User: The target is the terminase large subunit domain-containing protein from Gammaproteobacteria, and the binder is an 87-residue minibinder. No assay stands behind any of this: structures and effects on binding alike are computed by a model.

Target sequence: QANFLQMEKKFRAFVAGFGSGKTWVGCSSLCNKAWEFPKVPLGYFAPTYPQIRDIFFPTIEEVAFDWGLKTKVYETNKEVDIYYGRQYRTTIICRSMV

Starting binder, the first template: QRRSIRGKRFILVFPDGSEAIKVVYDPKSKEFKVSVASRSLLAKNGLSHDDAIREIVRFLNELGGLYEMDVEREDNRLSVRVRRIAQ

In silico complex, binder last:
Amino acid sequence: QANFLQMEKKFRAFVAGFGSGKTWVGCSSLCNKAWEFPKVPLGYFAPTYPQIRDIFFPTIEEVAFDWGLKTKVYETNKEVDIYYGRQYRTTIICRSMV
Amino acid sequence: QRRSIRGKRFILVFPDGSEAIKVVYDPKSKEFKVSVASRSLLAKNGLSHDDAIREIVRFLNELGGLYEMDVEREDNRLSVRVRRIAQ
Repeated sequence: QANFLQMEKKFRAFVAGFGSGKTWVGCSSLCNKAWEFPKVPLGYFAPTYPQIRDIFFPTIEEVAFDWGLKTKVYETNKEVDIYYGRQYRTTIICRSMV
Repeated sequence: QRRSIRGKRFILVFPDGSEAIKVVYDPKSKEFKVSVASRSLLAKNGLSHDDAIREIVRFLNELGGLYEMDVEREDNRLSVRVRRIAQ
């Protein structure tokens, strides 16, 4: 894995622990911030990559849809772009410890 | 560096015993108080601001729950605020 963090000078991240059944809460919070703070970088930090690939990516797509937002998931870059219609809102950068 | 974890308290110390990172839960404010050594002091010990952020994330991952973390990097300082938002 390349750099653990390629975040801007100022950013907001959500950090999920082991055994967390709270992915929906994190995704709702991220969508809220994407609405409230356009173009402010967001992060999602989980213990393992499978939690990001298999749980976070599907969950953020579903939650964003409920918020009237669209997502574009870049699995290779571990990023999710958030849009309102054609308007870019922000990017969620995902990282794991392993 | 030497890691010390006890419940909601995390300390990382440099080889000389001084504190590189300290994370302590404050029940009054319901936030974690976070302090990080200056960038120059971290660099003397082979650590970056990103390394410090990674260690804090590692601690929160292991502690369990869901946290909001606000990070701001300024010149020689790293400001980190952490709040638990779900168990």

The first variant carries R58M and R73I. In the template, helix residue R58 lies against target M97, while R73, on the binder's last strand, pairs backbone to backbone with target K9 and rests its side chain there. What happens?

Advisor: Predicted affinity is about unchanged, so the template stays as it is. M58 still covers target M97, and I73 touches target E8 and K9, though its backbone pairing is no longer seen. Methionine can probably replace arginine at 58 because the contact there is largely nonpolar.

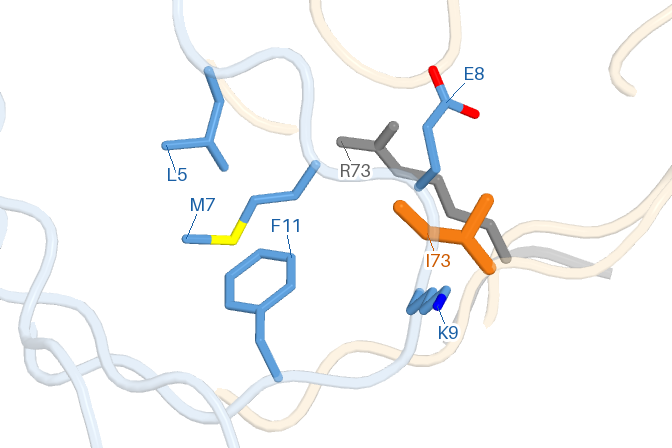
R73I in close-up, with the old side chain gray, the new one orange and target residues L5, M7, E8, K9 and F11 blue. The close-ups each come from a single predicted structure, whose polar contacts are dashed; the discussion ignores those that don't recur across predictions.

User: Next, D50L with E72Q. D50 sits on the helix against target L5; E72, on the last strand, only grazes target K9 and K10.

Advisor: This variant is expected to be a weaker binder, and the template is kept. L50 still meets target L5, and Q72 still grazes the two lysines. Binder R73 gains side-chain hydrogen bonds to the backbone of target L5 and Q6, but R54 loses target F4. One possible reason is that E72Q removes a negative charge near two positive ones; the pair of mutations can't be separated.

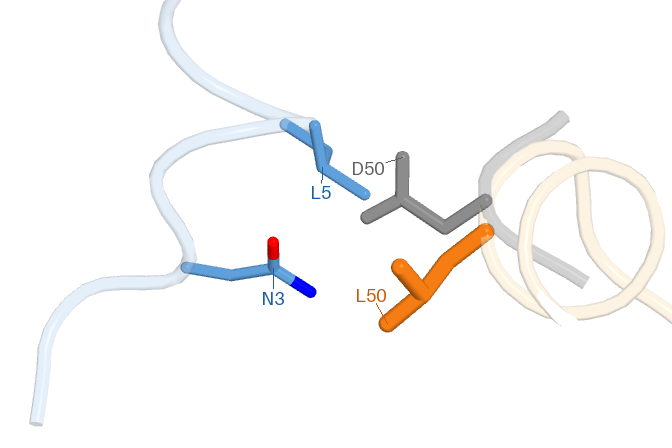
D50L beside target residues N3 and L5.

User: What about N61V, R73Q and Q87N together? Helix residue N61 hydrogen-bonds through its side chain to the backbone of target A16, pairs by backbone with target F18 and touches target P47. R73 pairs with target K9, and Q87, near the C-terminus, lightly meets target K22.

Advisor: The trio is predicted to improve binding, so all three mutations enter the template. V61 gives up the side-chain hydrogen bond but keeps the backbone one, and now touches target G17, F18, P47 and M97. Q73 and N87 hold their predecessors' contacts. A nonpolar side chain plausibly suits the surface around P47 and M97, though the gain belongs to the trio.

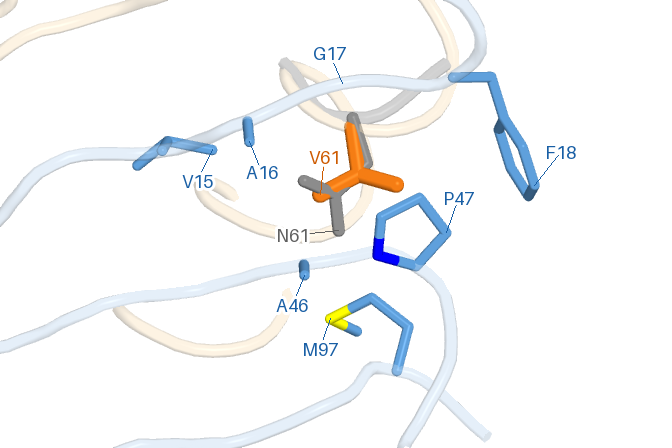
N61V with target residues V15, A16, G17, F18, A46, P47 and M97.

User: On that new template, try D50E and R54F. D50 touches target L5, and R54, one helix position beyond I53, touches target F4.

Advisor: The model predicts a loss, so neither mutation is carried forward. E50 stays on target L5, while F54 leaves F4 for target Q1 and M97. The contacts don't show clearly why this is worse, nor which mutation matters more.

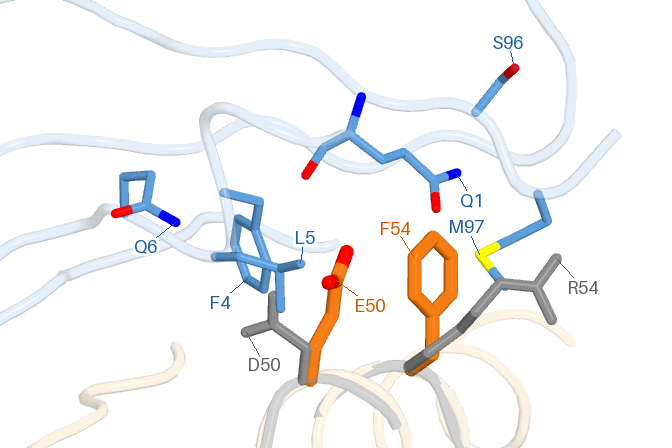
D50E and R54F with target residues Q1, F4, L5, Q6, S96 and M97.

User: Now V57I, V61E and Q73E. V57 faces target F4, V15, F45 and M97 from the helix. V61 covers target G17, F18, P47 and M97, and Q73 pairs with target K9.

Advisor: This one is predicted to destabilize the complex severely, and the template is unchanged. The model can't place the variant reliably, so no new contacts can be read. A likely contributor is V61E, which would set a charge against a mostly nonpolar patch, but three mutations changed at once.

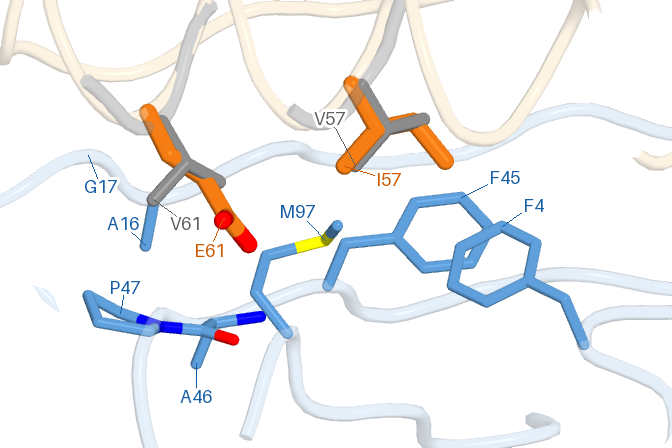
V57I and V61E, laid onto the earlier design's pose, with target residues F4, A16, G17, F45, A46, P47 and M97.

User: Does a positive charge fare differently at 61? This variant has V61R plus L66F. L66 opens the last strand and touches target A16 and V25.

Advisor: It scores far below the template, which again stands. The predicted placement is too uncertain to list contacts for R61 or F66. Arginine, like glutamate, brings a charge to that nonpolar patch, which may hurt; the larger ring at 66 could contribute too.

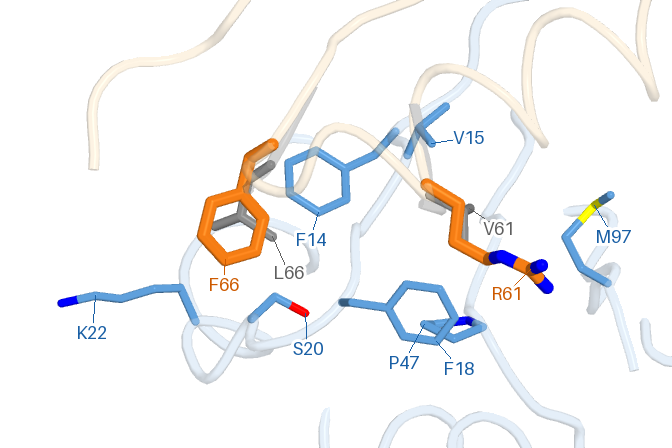
V61R and L66F with target residues F14, V15, F18, S20, K22, P47 and M97.

User: Then I53H and R54Y, neighbors on the helix. I53 rests on target F11, and R54 on target F4.

Advisor: Predicted affinity decreases, and both mutations are dropped. On paper the contacts grow: H53 reaches target F4, L5, F11 and F45, and Y54 reaches Q1, F4 and M97. Binder R58, however, lets go of target M97. Histidine is more polar than isoleucine, perhaps a poor trade among those nonpolar residues.

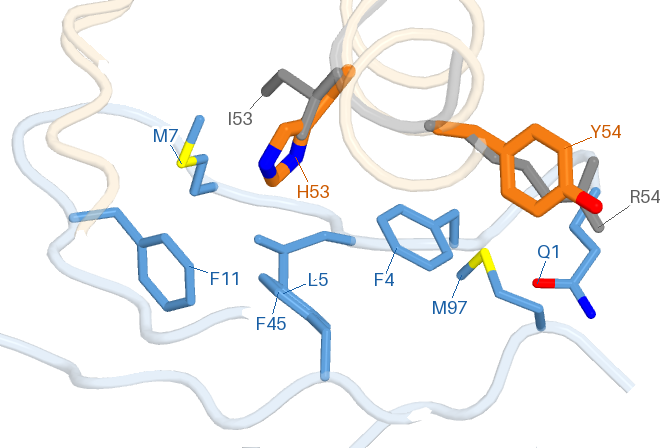
I53H and R54Y with target residues Q1, F4, L5, M7, F11, F45 and M97.

User: The next variant combines D50M, V57I and R58L. D50 touches target L5, V57 touches F4, V15, F45 and M97, and R58 touches M97.

Advisor: It is expected to be a weaker binder, so the template holds. M50 spreads over target A2, L5 and Q6, and L58 keeps M97. I57 keeps V15, F45 and M97 but loses F4, and binder Y67 loses its side-chain contact with V15. The extra methylene at 57 may fit poorly, though the other two mutations could share the blame.

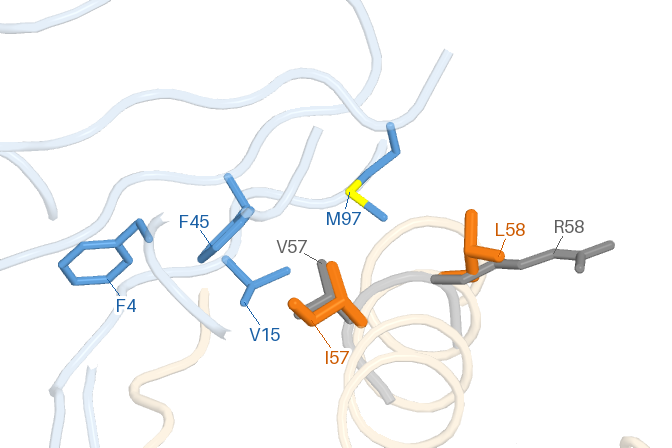
V57I and R58L with target residues F4, V15, F45 and M97.

User: Consider G64S, M69I and D70R. G64, in the loop before the last strand, brushes target G17 and F18. M69 pairs by backbone with target A13 and covers F45, and D70 forms a salt bridge with target R12.

Advisor: The predicted loss is large, and none of the three is kept. The model has no dependable placement for this variant, so its contacts can't explain the drop, and nothing here isolates one mutation as the cause.

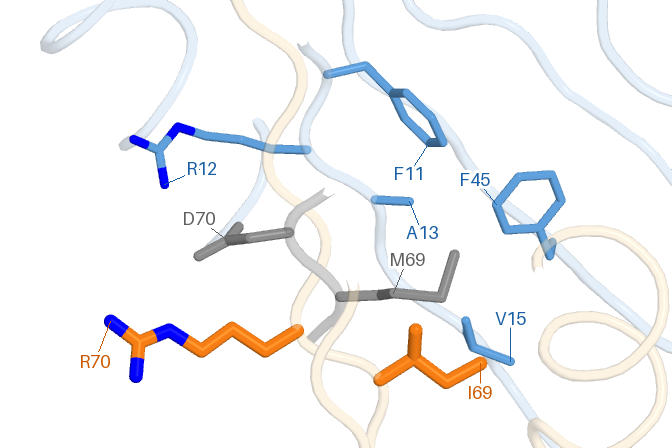
M69I and D70R, laid onto the earlier design's pose, with target residues F11, R12, A13, V15 and F45.

User: And L66P with M69R? L66 touches target A16 and V25; M69 pairs with A13 and lies on F45.

Advisor: The pair is predicted to impair binding badly, leaving the template alone. Once more the placement is unreliable. Proline is generally a poor fit within a strand, so L66P may disturb the edge that pairs with the target, but M69R also changed.

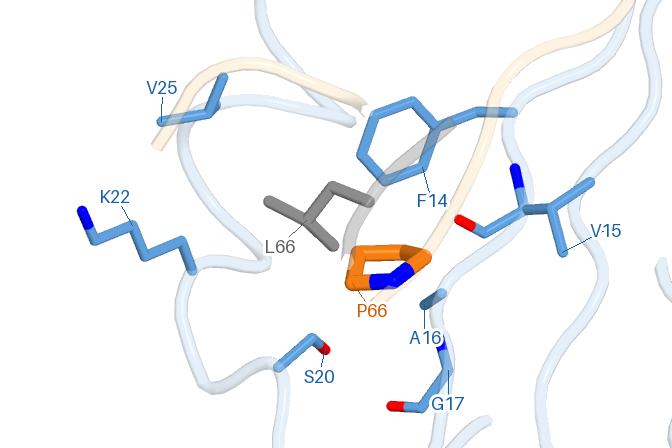
L66P, laid onto the earlier design's pose, with target residues F14, V15, A16, G17, S20, K22 and V25.

User: A gentler-looking pair: D50E and Y67F. D50 sits on target L5, and Y67 pairs by backbone with target V15 while its ring covers the same residue.

Advisor: It still scores below the template, by prediction, and is set aside. E50 keeps L5, F67 keeps both contacts with V15, and binder A86 even gains target K22. The contacts therefore don't explain the loss.

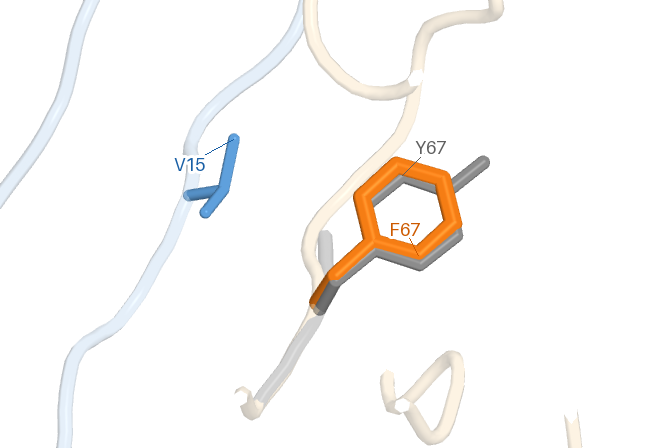
Y67F beside target residue V15.

User: Now R54M, V57Y and L66M. R54 touches target F4, V57 meets F4, V15, F45 and M97, and L66 meets A16 and V25.

Advisor: The complex is predicted to be strongly destabilized, and the template remains. No trustworthy set of new contacts emerges. Tyrosine is much larger than valine, so crowding at 57 is a reasonable suspicion, not an isolated cause.

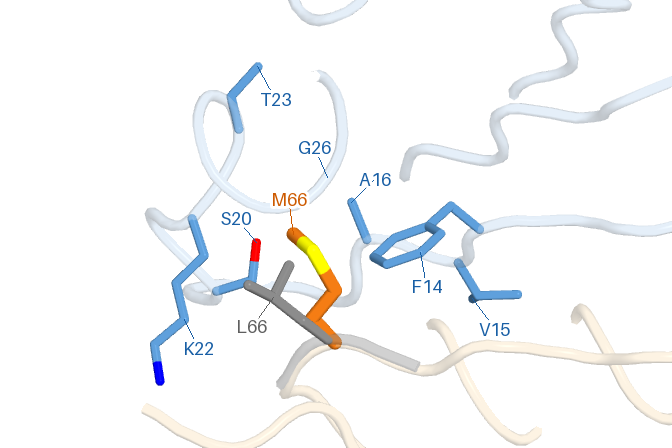
L66M with target residues F14, V15, A16, S20, K22, T23 and G26.

User: What of L66A, E68L and D70R, all on the last strand? L66 touches target A16 and V25, E68 forms a salt bridge with K33, and D70 forms one with R12.

Advisor: Predicted affinity increases, and all three mutations join the template, even though two salt bridges go. A66 touches target F14 and K22, L68 lightly meets A13, F14 and S29, and R70 lies against R12 with like charges close by. Binder M69 also gains V15. Leucine's nonpolar side chain may suit F14, but the gain can't be assigned to one mutation.

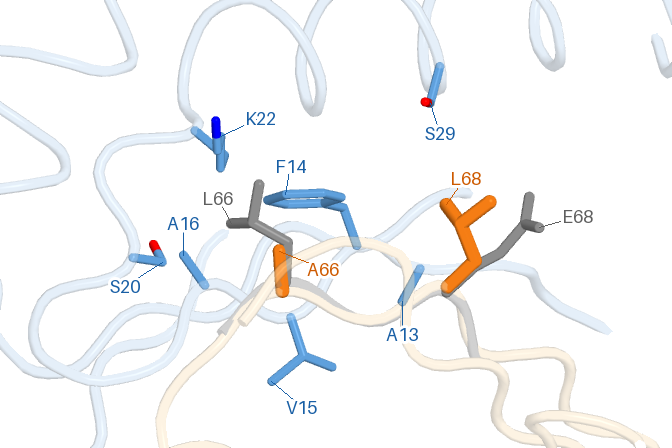
L66A and E68L with target residues A13, F14, V15, A16, S20, K22 and S29.

User: From there, H49F and V57A. H49 has no steady target contact; V57 now touches F4, F45 and M97.

Advisor: This is predicted to stabilize the complex, so both mutations are carried forward. F49 just reaches target L5, and A57 keeps only F45. Around them, binder I53 gains F4, D50 moves from L5 to N3, and R54 comes near R95, a like charge. The smaller alanine may leave room for the helix to settle, though H49F came with it.

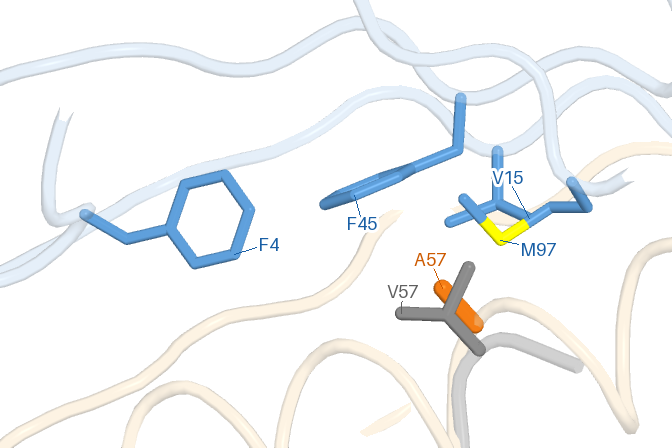
V57A with target residues F4, V15, F45 and M97.

User: Next come D51E, R54M and A66L. D51 has no steady contact, R54 touches F4 near R95, and A66 touches K22.

Advisor: The variant is predicted to bind less well, and the template is retained. E51 grazes target A2, M54 covers F4, F45, R95 and M97, and L66 covers F14, A16, S20 and K22. Meanwhile L68 loses S29, and V71's backbone loses its hydrogen bond to R12. Leucine's extra bulk at 66 may disturb the strand, but the test is a mixed one.

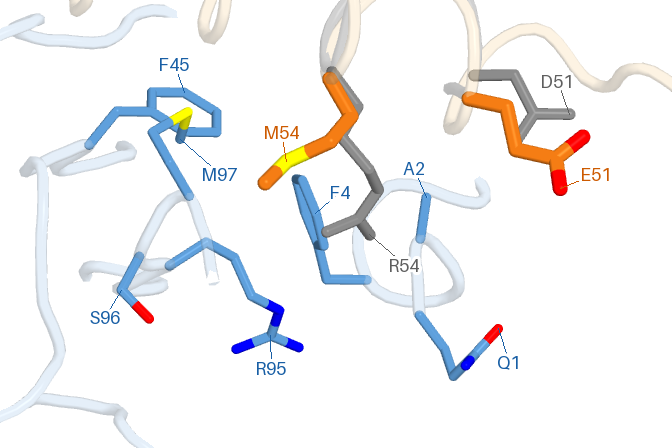
D51E and R54M with target residues Q1, A2, F4, F45, R95, S96 and M97.

User: A66L again, this time with R9E. R9 lies on an earlier strand, away from the target, and A66 touches K22.

Advisor: Predicted binding drops sharply, so the template doesn't change. E9 still makes no steady contact. L66 regains target A16 and V25, but D50 loses F4, including a side-chain hydrogen bond to its backbone. The bulkier residue at 66 may be costing contacts elsewhere, though R9E isn't excluded.

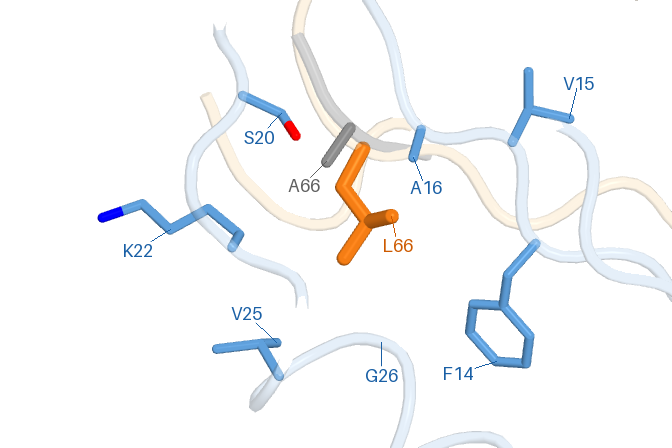
A66L with target residues F14, V15, A16, S20, K22, V25 and G26.

User: And A66L with R70D? A66 touches K22, and R70 lies on R12, near K33.

Advisor: It, too, is expected to be a much weaker binder, and neither mutation is adopted. L66 meets A16 and V25, and D70 forms a salt bridge with R12, yet D50 loses N3 and R58 loses M97. The regained opposite-charge pair evidently doesn't compensate in the model.

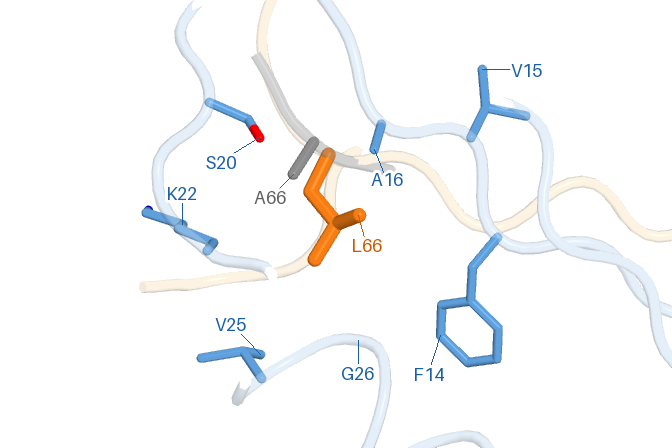
A66L, from the variant with R70D, beside target residues F14, V15, A16, S20, K22, V25 and G26.

User: Which design is best overall?

Advisor: The template that gained H49F and V57A, on top of N61V, R73Q, Q87N, L66A, E68L and D70R. It is predicted to bind far better than the starting design.

Final binder: QRRSIRGKRFILVFPDGSEAIKVVYDPKSKEFKVSVASRSLLAKNGLSFDDAIREIARFLVELGGAYLMRVEQEDNRLSVRVRRIAN

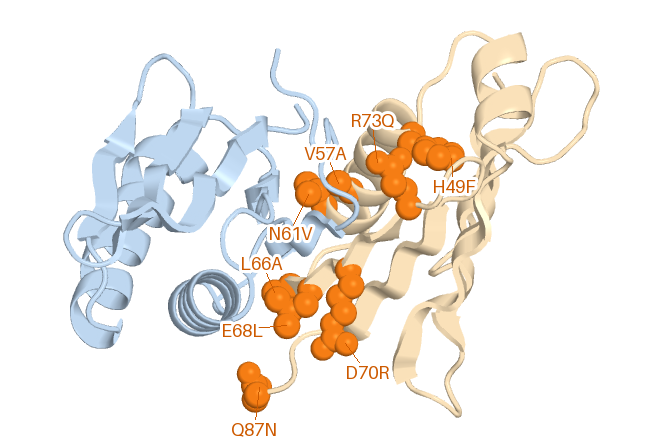
The whole final complex, target pale blue and binder pale orange, with side chains that differ from the start as orange spheres.

User: So what does this target want from a binder?

Advisor: The predictions favor a strand and a helix working together. On the strand, Y67, M69, V71 and Q73 pair by backbone with target V15, A13, F11 and K9, so that edge should stay regular; proline at 66 is a risk.

On the helix, they favor nonpolar I53 against F4, L5 and F11, small alanine at 57 by F45, and valine at 61 around P47 and M97. Charges at 61 and larger residues at 57 appear only in losing variants. Keeping D50 and R54 looks prudent, since every replacement tried there lost, always in company.

At 66, alanine is favored in the later template: leucine's return lost each time, with partners. Leucine at 68 suits F14 and S29. Position 70 depends on context, as arginine appears in both a losing and a winning combination, so a salt bridge to R12 isn't a reliable goal by itself. More contacts don't guarantee a better prediction, either.